Target, a Skp1-related protein from Steinernema (possibly a single domain): MDTEMAPEPEVFHTLTSKEGDEFQISAKALRQSIMLSTMLDDLNGDDDSKPATIPVDSISSEYLKKIVDWCEHHKEDAKPEKEPDMPNGVRPPPPKFDIPEWDKAYLTVDETDMYYLLIGVNFLEIPWLYRYLLKMVYCFS

Starting binder, a 94-residue minibinder: MKEKDIEELEELIRQAVYAVENGDKDDIKKVSKQMKKFLEKHKDEDMIIIIENFDNENLLLALIAFIFAMNTKDEERKKKLFKKIEERVEELMQ

In silico complex, binder last:
């Protein structure tokens, strides 16, 4: 028997850049950013069904678009969690990882783009994109 | 992974910032050699941990710019990267 379930429409939120340009981001993709998740929860509580507009005044349109593209590509990944500090105040090491093929292509950018991506990704607290960026800088320098 | 490693990298970054600000080519070369040794001493996982424990984003940005500057043969790009390091001087040198 074919059980037909109409897909629920994705909820989208709006991000506004430094220049005032607007970008749509799905609720799932937004959750790859700890900062955006916090801002959304402050606006809506935990209600992801209510579209919101979130200002991201510190990030230019060029880099905000690129970060949204990353979040949409990775939206089915596990939500990031803030890891507890170790007793000596140092965070535990992440598991050993490789940069996925899509992410390598995504991060094939010049040093200016890498620099501004790092600023934006650090502000938005996107842990896995941040780690991929650091590894690209460290391993391919 | 020890708190001393974090402090050592922070000090190297501050030394790099000072050398770039003063434009002292001998000091830049010296710090670059020390930085390369630090990066070779620590494996990828160690470096990610150290950097994730920075509480000052200007340290990270200066480090990244300095790493790119150490690894480029293009003098124009190197100057652009040094300019980004100089932009962090006030926040790092207080």
């Amino acid at each position: 028997m074919d059980t037909e379930m109409a897909p629920e429409p994705e909820v989208f939120h709006t991000l506004t850049s430094k220049e005032g340009d607007e970008f749509q981001i799905s609720a799932k993709a937004l959750r790859q950013s700890i900062m955006l998740s916090t801002m959304l929860d402050d606006l809506n509580g935990d209600d992801d069904s209510k579209p919101a507009t979130i200002p991201v005044d510190s990030i230019s349109s060029e880099y905000l678009k690129k970060i949204v593209d990353w979040c949409e590509h990775h939206k089915e990944d596990a939500k990031p969690e803030k890891e507890p500090d170790m007793p000596n105040g140092v965070r535990p090491p992440p598991p050993k990882f490789d940069i996925p093929e899509w992410d390598k292509a995504y991060l094939t950018v010049d040093e200016t783009d890498m620099y501004y991506l790092l600023i934006g990704v650090n502000f938005l607290e996107i842990p896995w994109l941040y780690r991929y960026l650091l590894k690209m800088v460290y391993c391919f320098s | 992974m020890k708190e001393k490693d974090i402090e050592e990298l922070e000090e190297l970054i501050r030394q790099a910032v000072y050398a770039v600000e003063n434009g002292d080519k001998d000091d830049i070369k010296k710090v670059s050699k020390q930085m390369k040794k630090f990066l070779e001493k620590h494996k990828d996982e160690d470096m990610i941990i150290i950097i994730e424990n920075f509480d000052n984003e200007n340290l990270l940005l200066a480090l990244i710019a300095f790493i790119f500057a150490m690894n480029t043969k293009d003098e124009e790009r190197k100057k652009k990267l040094f300019k980004k390091i100089e932009e962090r001087v006030e926040e790092l040198m207080q």

The site comprised a proline-rich target loop (V90 to F97) and a largely helical stretch from D110 to the end of the chain. Binder helix 3 lay against the loop and L134, helix 4 covered hydrophobic residues including M114, L118 and V137, and helix 5 reached E111, Y115 and Y116. All structures and binding changes here were computed, with nothing measured at the bench.

## N53M

N53M was predicted to impair binding. In helix 3 of the starting binder, N53 touched target V90 and hydrogen-bonded to the backbone of R91. Methionine lacks that polar amide, but the variant could not be placed reliably, leaving the cause uncertain.

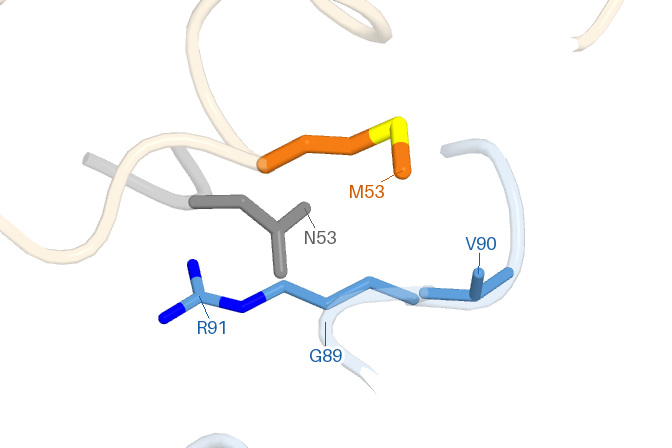
N53M near target G89, V90 and R91, with the old side chain in gray, the new one in orange and target residues in blue. Only one of the repeated predictions is pictured each time, with dashes for its possible hydrogen bonds; the discussion ignores those that don't recur across predictions.

## D44E

Predicted affinity held steady with D44E. Either acid in this binder loop rested against target Y138. Binder I64 gained contact with Y115, while K84 and R88 lost their hydrogen bonds to Y116 and Y115. The starting design remained the incumbent, the best so far.

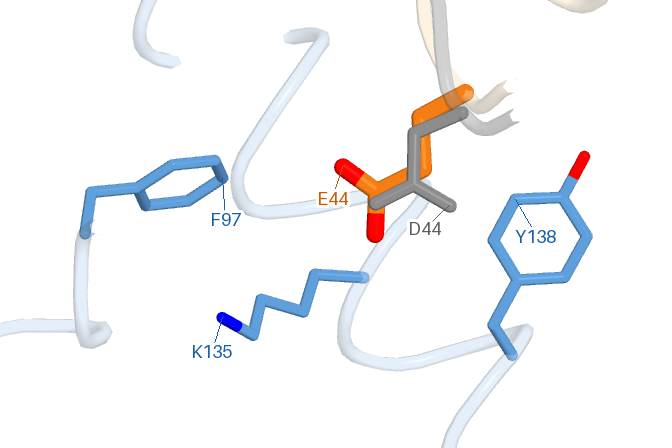
D44E near target F97, K135 and Y138, with the old binder laid onto the new pose.

## D44P

The predicted effect of D44P was neutral. Proline kept the contact with target Y138 and added one with K135, suggesting that this loop position did not need a negative charge. The swap was not kept.

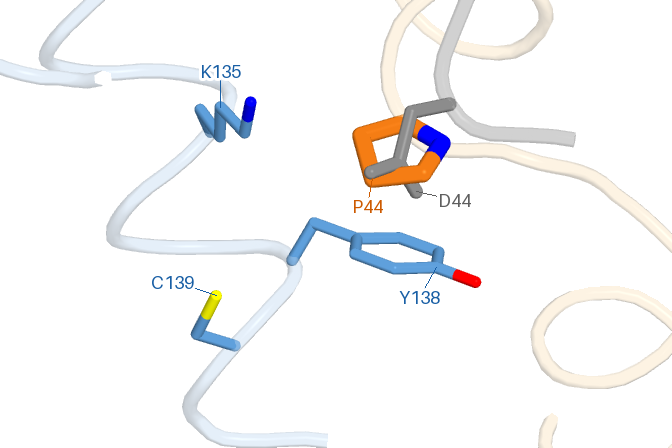
D44P beside target K135, Y138 and C139.

## I48Y

With I48Y, predicted affinity fell. Binder I48, in helix 3, had nestled against target P94 and F97, whereas the tyrosine variant gave no trustworthy complex. A bulky ring with a hydroxyl may have fitted this nonpolar spot poorly.

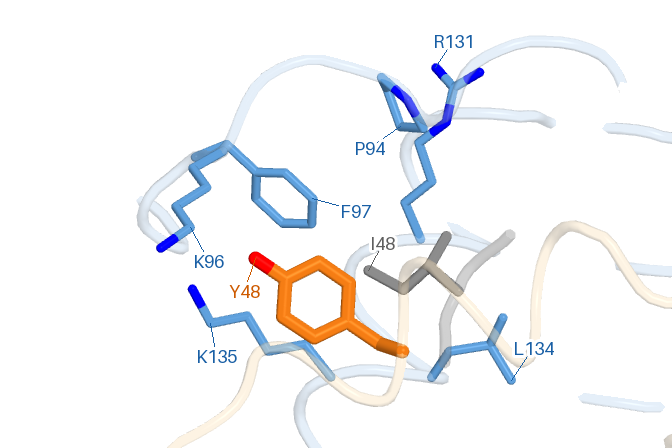
I48Y among target P94, K96, F97, R131, L134 and K135.

## N71Q

N71Q left predicted binding essentially unchanged. In binder helix 4, N71 had only grazed target S141, and the longer glutamine reached F140. The pose shifted, bringing binder I67 and M70 onto F140 too, while N53 left V90 and R91 and K84 came off Y115. Gains and losses may have cancelled, and the incumbent stayed.

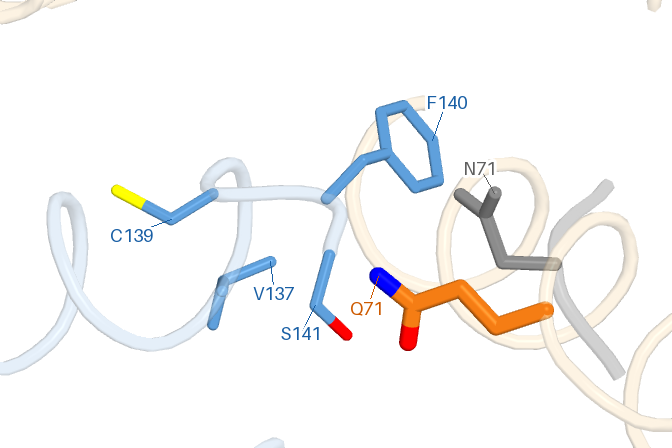
N71Q near target V137, C139, F140 and S141.

## F68R

F68R had a negative predicted effect. Binder F68, in helix 4, had sat against target E111, M114 and V137, and no dependable pose emerged with arginine. Although E111 offered a possible partner, pushing a charge against methionine and valine was probably costly.

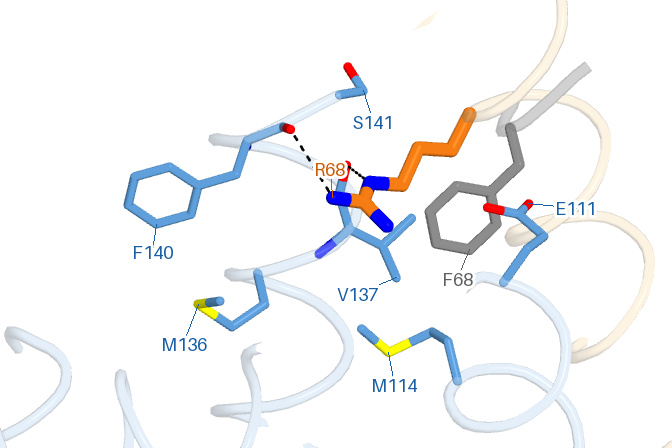
F68R among target E111, M114, M136, V137, F140 and S141.

## F68L

F68L was predicted to improve binding and became the incumbent. Leucine retained the contacts with target E111, M114 and V137 and added Y115. Nearby, binder A65 met Y115, I67 met Y138 and N71 hydrogen-bonded to S141, although D44 lost Y138 and L60 lost Y130. The smaller hydrophobic side chain plausibly let helix 4 seat better.

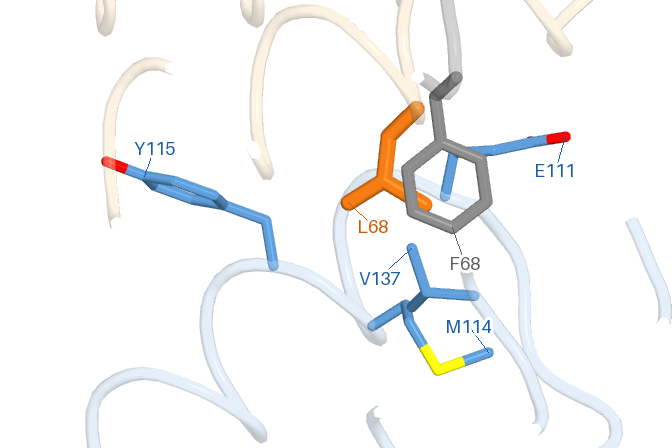
F68L against target E111, M114, Y115 and V137.

## R77E

Predicted affinity dropped when R77E was made on the F68L incumbent. From binder helix 5, R77 had lain along target D110, E111 and T112, forming salt bridges with both acids. Glutamate hydrogen-bonded to the T112 backbone, and binder D44 picked up C139, but the new negative charge sat close to D110. Trading attraction for repulsion likely explained the decline.

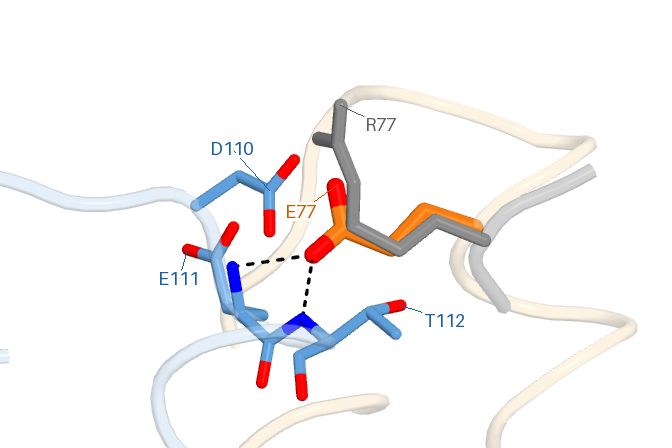
R77E facing target D110, E111 and T112.

## N71K

The predicted effect of N71K was strongly positive, making F68L/N71K the incumbent. Binder N71 had touched and hydrogen-bonded to target S141. Lysine instead lay against F140 and hydrogen-bonded to the backbone of M136, V137 and C139. Carbonyl oxygens at the end of a helix often lack partners, and the lysine's positive tip probably capped them. Glutamine had also reached F140, in the starting design, without those bonds or any benefit.

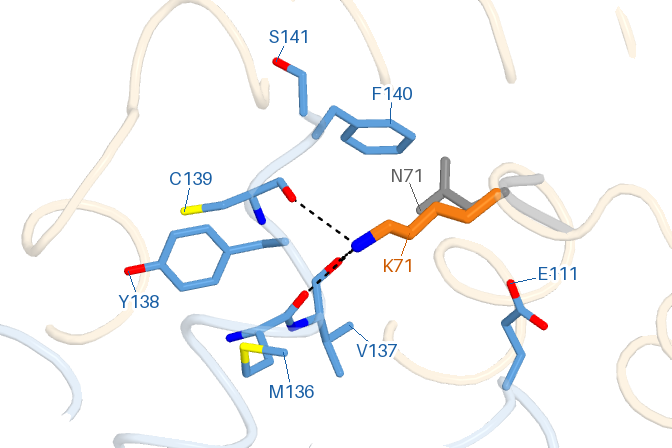
N71K near target E111 and the stretch from M136 to S141.

## E52L

E52L was predicted to weaken binding. In binder helix 3, E52 had made a salt bridge with target R131 and a backbone hydrogen bond to R91. Leucine had neither and leaned on P94 and Y130 instead. A purely nonpolar side chain seemed ill-suited to this arginine-flanked spot, though the loss could not be pinned on either bond.

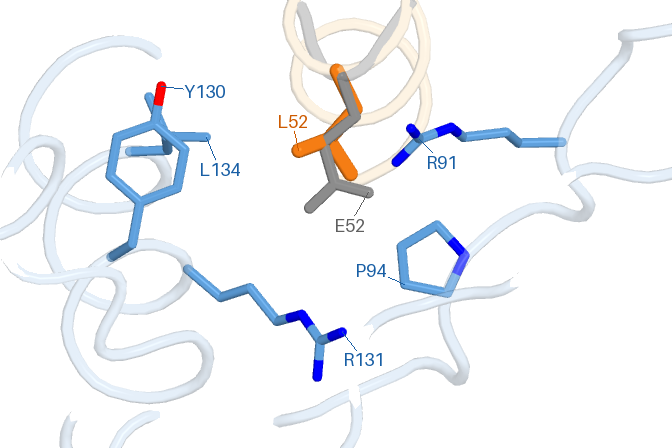
E52L among target R91, P94, Y130, R131 and L134.

## R77P

Predicted affinity fell sharply with R77P. Proline gave up the salt bridges to target D110 and E111 and hardly reached T112, and binder T72 lost its hydrogen bond to E111. New contacts from binder D44 to K135 and N53 to V90 did not compensate. Beyond removing the charge, proline may have distorted helix 5.

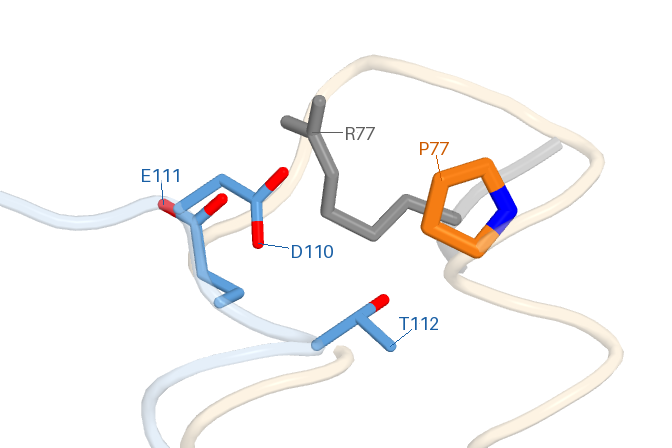
R77P beside target D110, E111 and T112.

## L68F

Made on the F68L/N71K incumbent, L68F had a strongly negative predicted effect. Binder L68 had fitted against target E111, M114, Y115 and V137, but restoring phenylalanine left the binder without a reliable placement. The benefit of K71 may therefore have depended on how leucine seated helix 4.

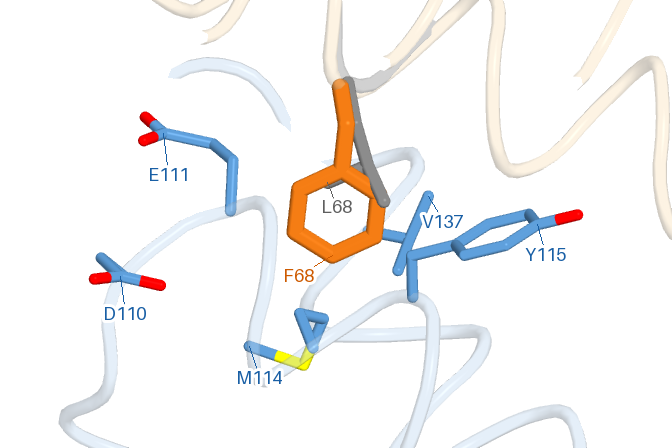
L68F near target D110, E111, M114, Y115 and V137, with the variant laid onto the earlier design's pose.

## M47N

M47N was predicted to impair binding severely. In binder helix 3, M47 had pressed against target Y138, which the shorter, polar asparagine scarcely reached. Binder L39 gained contact with Y138, I48 with L134 and N53 with R91, to no avail. The tyrosine ring apparently favored a long nonpolar partner here.

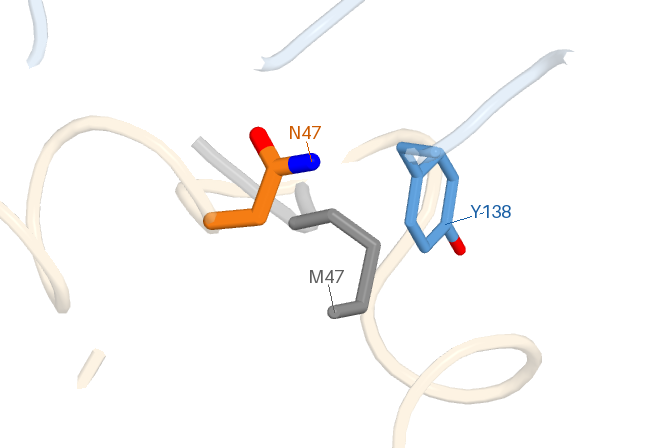
M47N next to target Y138.

## I49H

Predicted affinity rose with I49H, and F68L/N71K/I49H became the incumbent. Binder I49, in helix 3, had rested on target P93 and P94. Histidine kept both, extended to P92 and hydrogen-bonded to the R91 backbone. Binder N53 also bonded to that backbone, while L39 met Y138 and I48 met L134. A small polar ring probably suited the loop because it could both lie against prolines and engage exposed backbone.

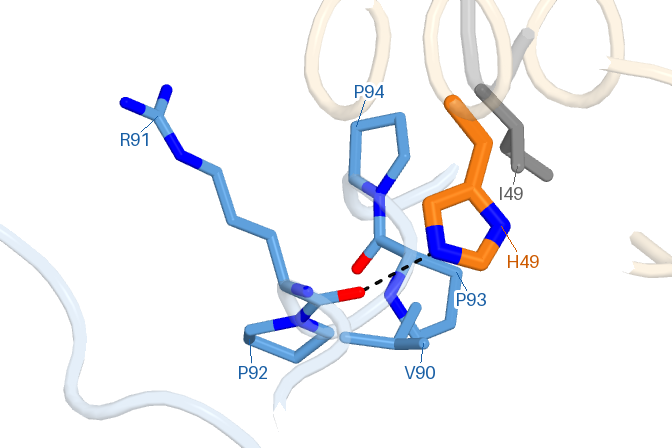
I49H along target V90, R91, P92, P93 and P94.

## D55K

D55K made no appreciable difference to predicted binding and was not kept. Neither residue at this binder loop position held a lasting contact with the target, which probably explained why reversing the charge mattered so little. Elsewhere, binder E52 came to touch target R91.

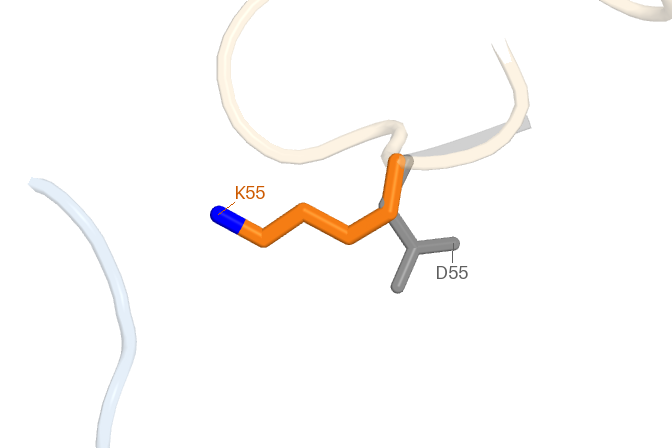
D55K, with no target residue close enough to be drawn.

## H49Y

The predicted effect of H49Y was negative. Tyrosine still lay along the target loop, on V90, P92 and P93, but lost histidine's contact with P94 and its hydrogen bond to the R91 backbone. Binder E57 also lost its bond to N122. A ring alone seemed insufficient, with histidine's size and nitrogen placement likely mattering.

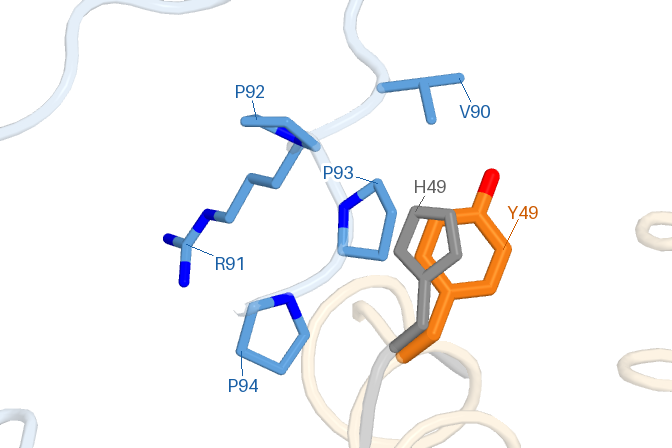
H49Y along target V90, R91, P92, P93 and P94.

## L68F with H49 present

On the F68L/N71K/I49H incumbent, L68F lowered predicted affinity. This time the complex could be modelled: phenylalanine touched target E111, M114 and V137 but missed leucine's contact with Y115. Binder L39 lost F140, and E45 and I48 lost P94, while E3 reached N88 and V90 and L60 regained Y130. These scattered changes suggested that the larger ring altered how the whole binder sat.

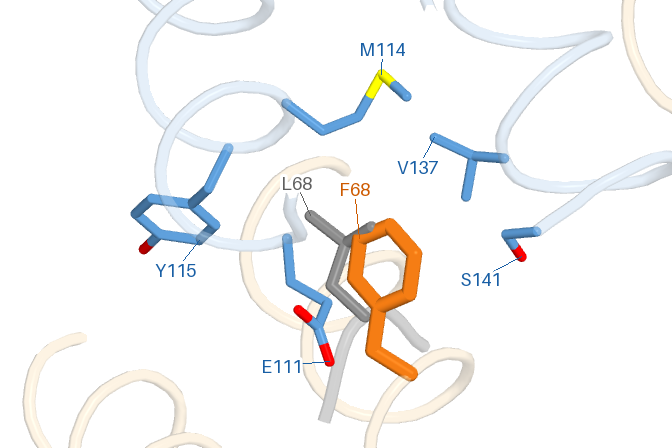
L68F among target E111, M114, Y115, V137 and S141.

## E52D

With E52D, predicted affinity stayed about level, and the incumbent stood. The shorter acid gave up the salt bridge from binder E52 to target R131 and showed a backbone hydrogen bond to R91 instead. That salt bridge thus appeared dispensable. Taken with E52L, this suggested that polar or acidic character mattered more than one particular pairing.

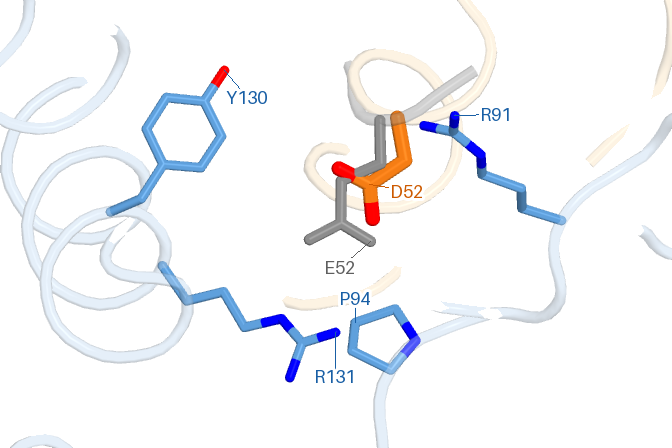
E52D near target R91, P94, Y130 and R131.

## What the predictions favored

The best design carried I49H/F68L/N71K. It was predicted to bind far better than the starting binder, with a confidently modelled interface.

Final binder: MKEKDIEELEELIRQAVYAVENGDKDDIKKVSKQMKKFLEKHKDEDMIHIIENFDNENLLLALIAFILAMKTKDEERKKKLFKKIEERVEELMQ

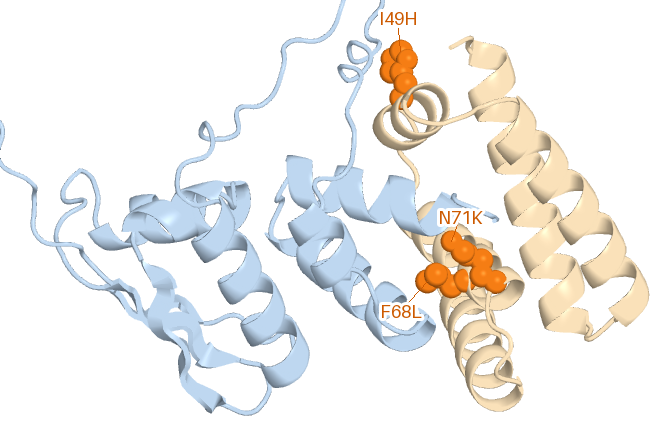
The whole final complex, with the target in pale blue, the binder in pale orange and the side chains that differ from the start as orange spheres.

Along binder helix 4, the predictions favored leucine at 68 against target M114, Y115 and V137, where phenylalanine consistently did worse and arginine also fared poorly. They favored lysine at 71, reaching the backbone of target M136, V137 and C139. Binder L61, I64 and I67 extended the modelled hydrophobic face, though none was varied.

Along helix 3, the preferred residues were methionine at 47 on target Y138, isoleucine at 48 by P94 and F97, and histidine at 49 to pair proline packing with a hydrogen bond to the R91 backbone. Either acid served at 52, and asparagine beat methionine at 53. In helix 5, arginine at 77 complemented target D110 and E111. Binder loop positions 44 and 55 tolerated the swaps tried.

The predictions argued against large aromatics at binder positions 48, 49 and 68, a short polar residue at 47, nonpolar replacements at 52 and 53, and an acid or proline at 77. Overall, they favored snug nonpolar packing, hydrogen-bond donors within reach of exposed target backbone, and a positive charge facing the acidic patch.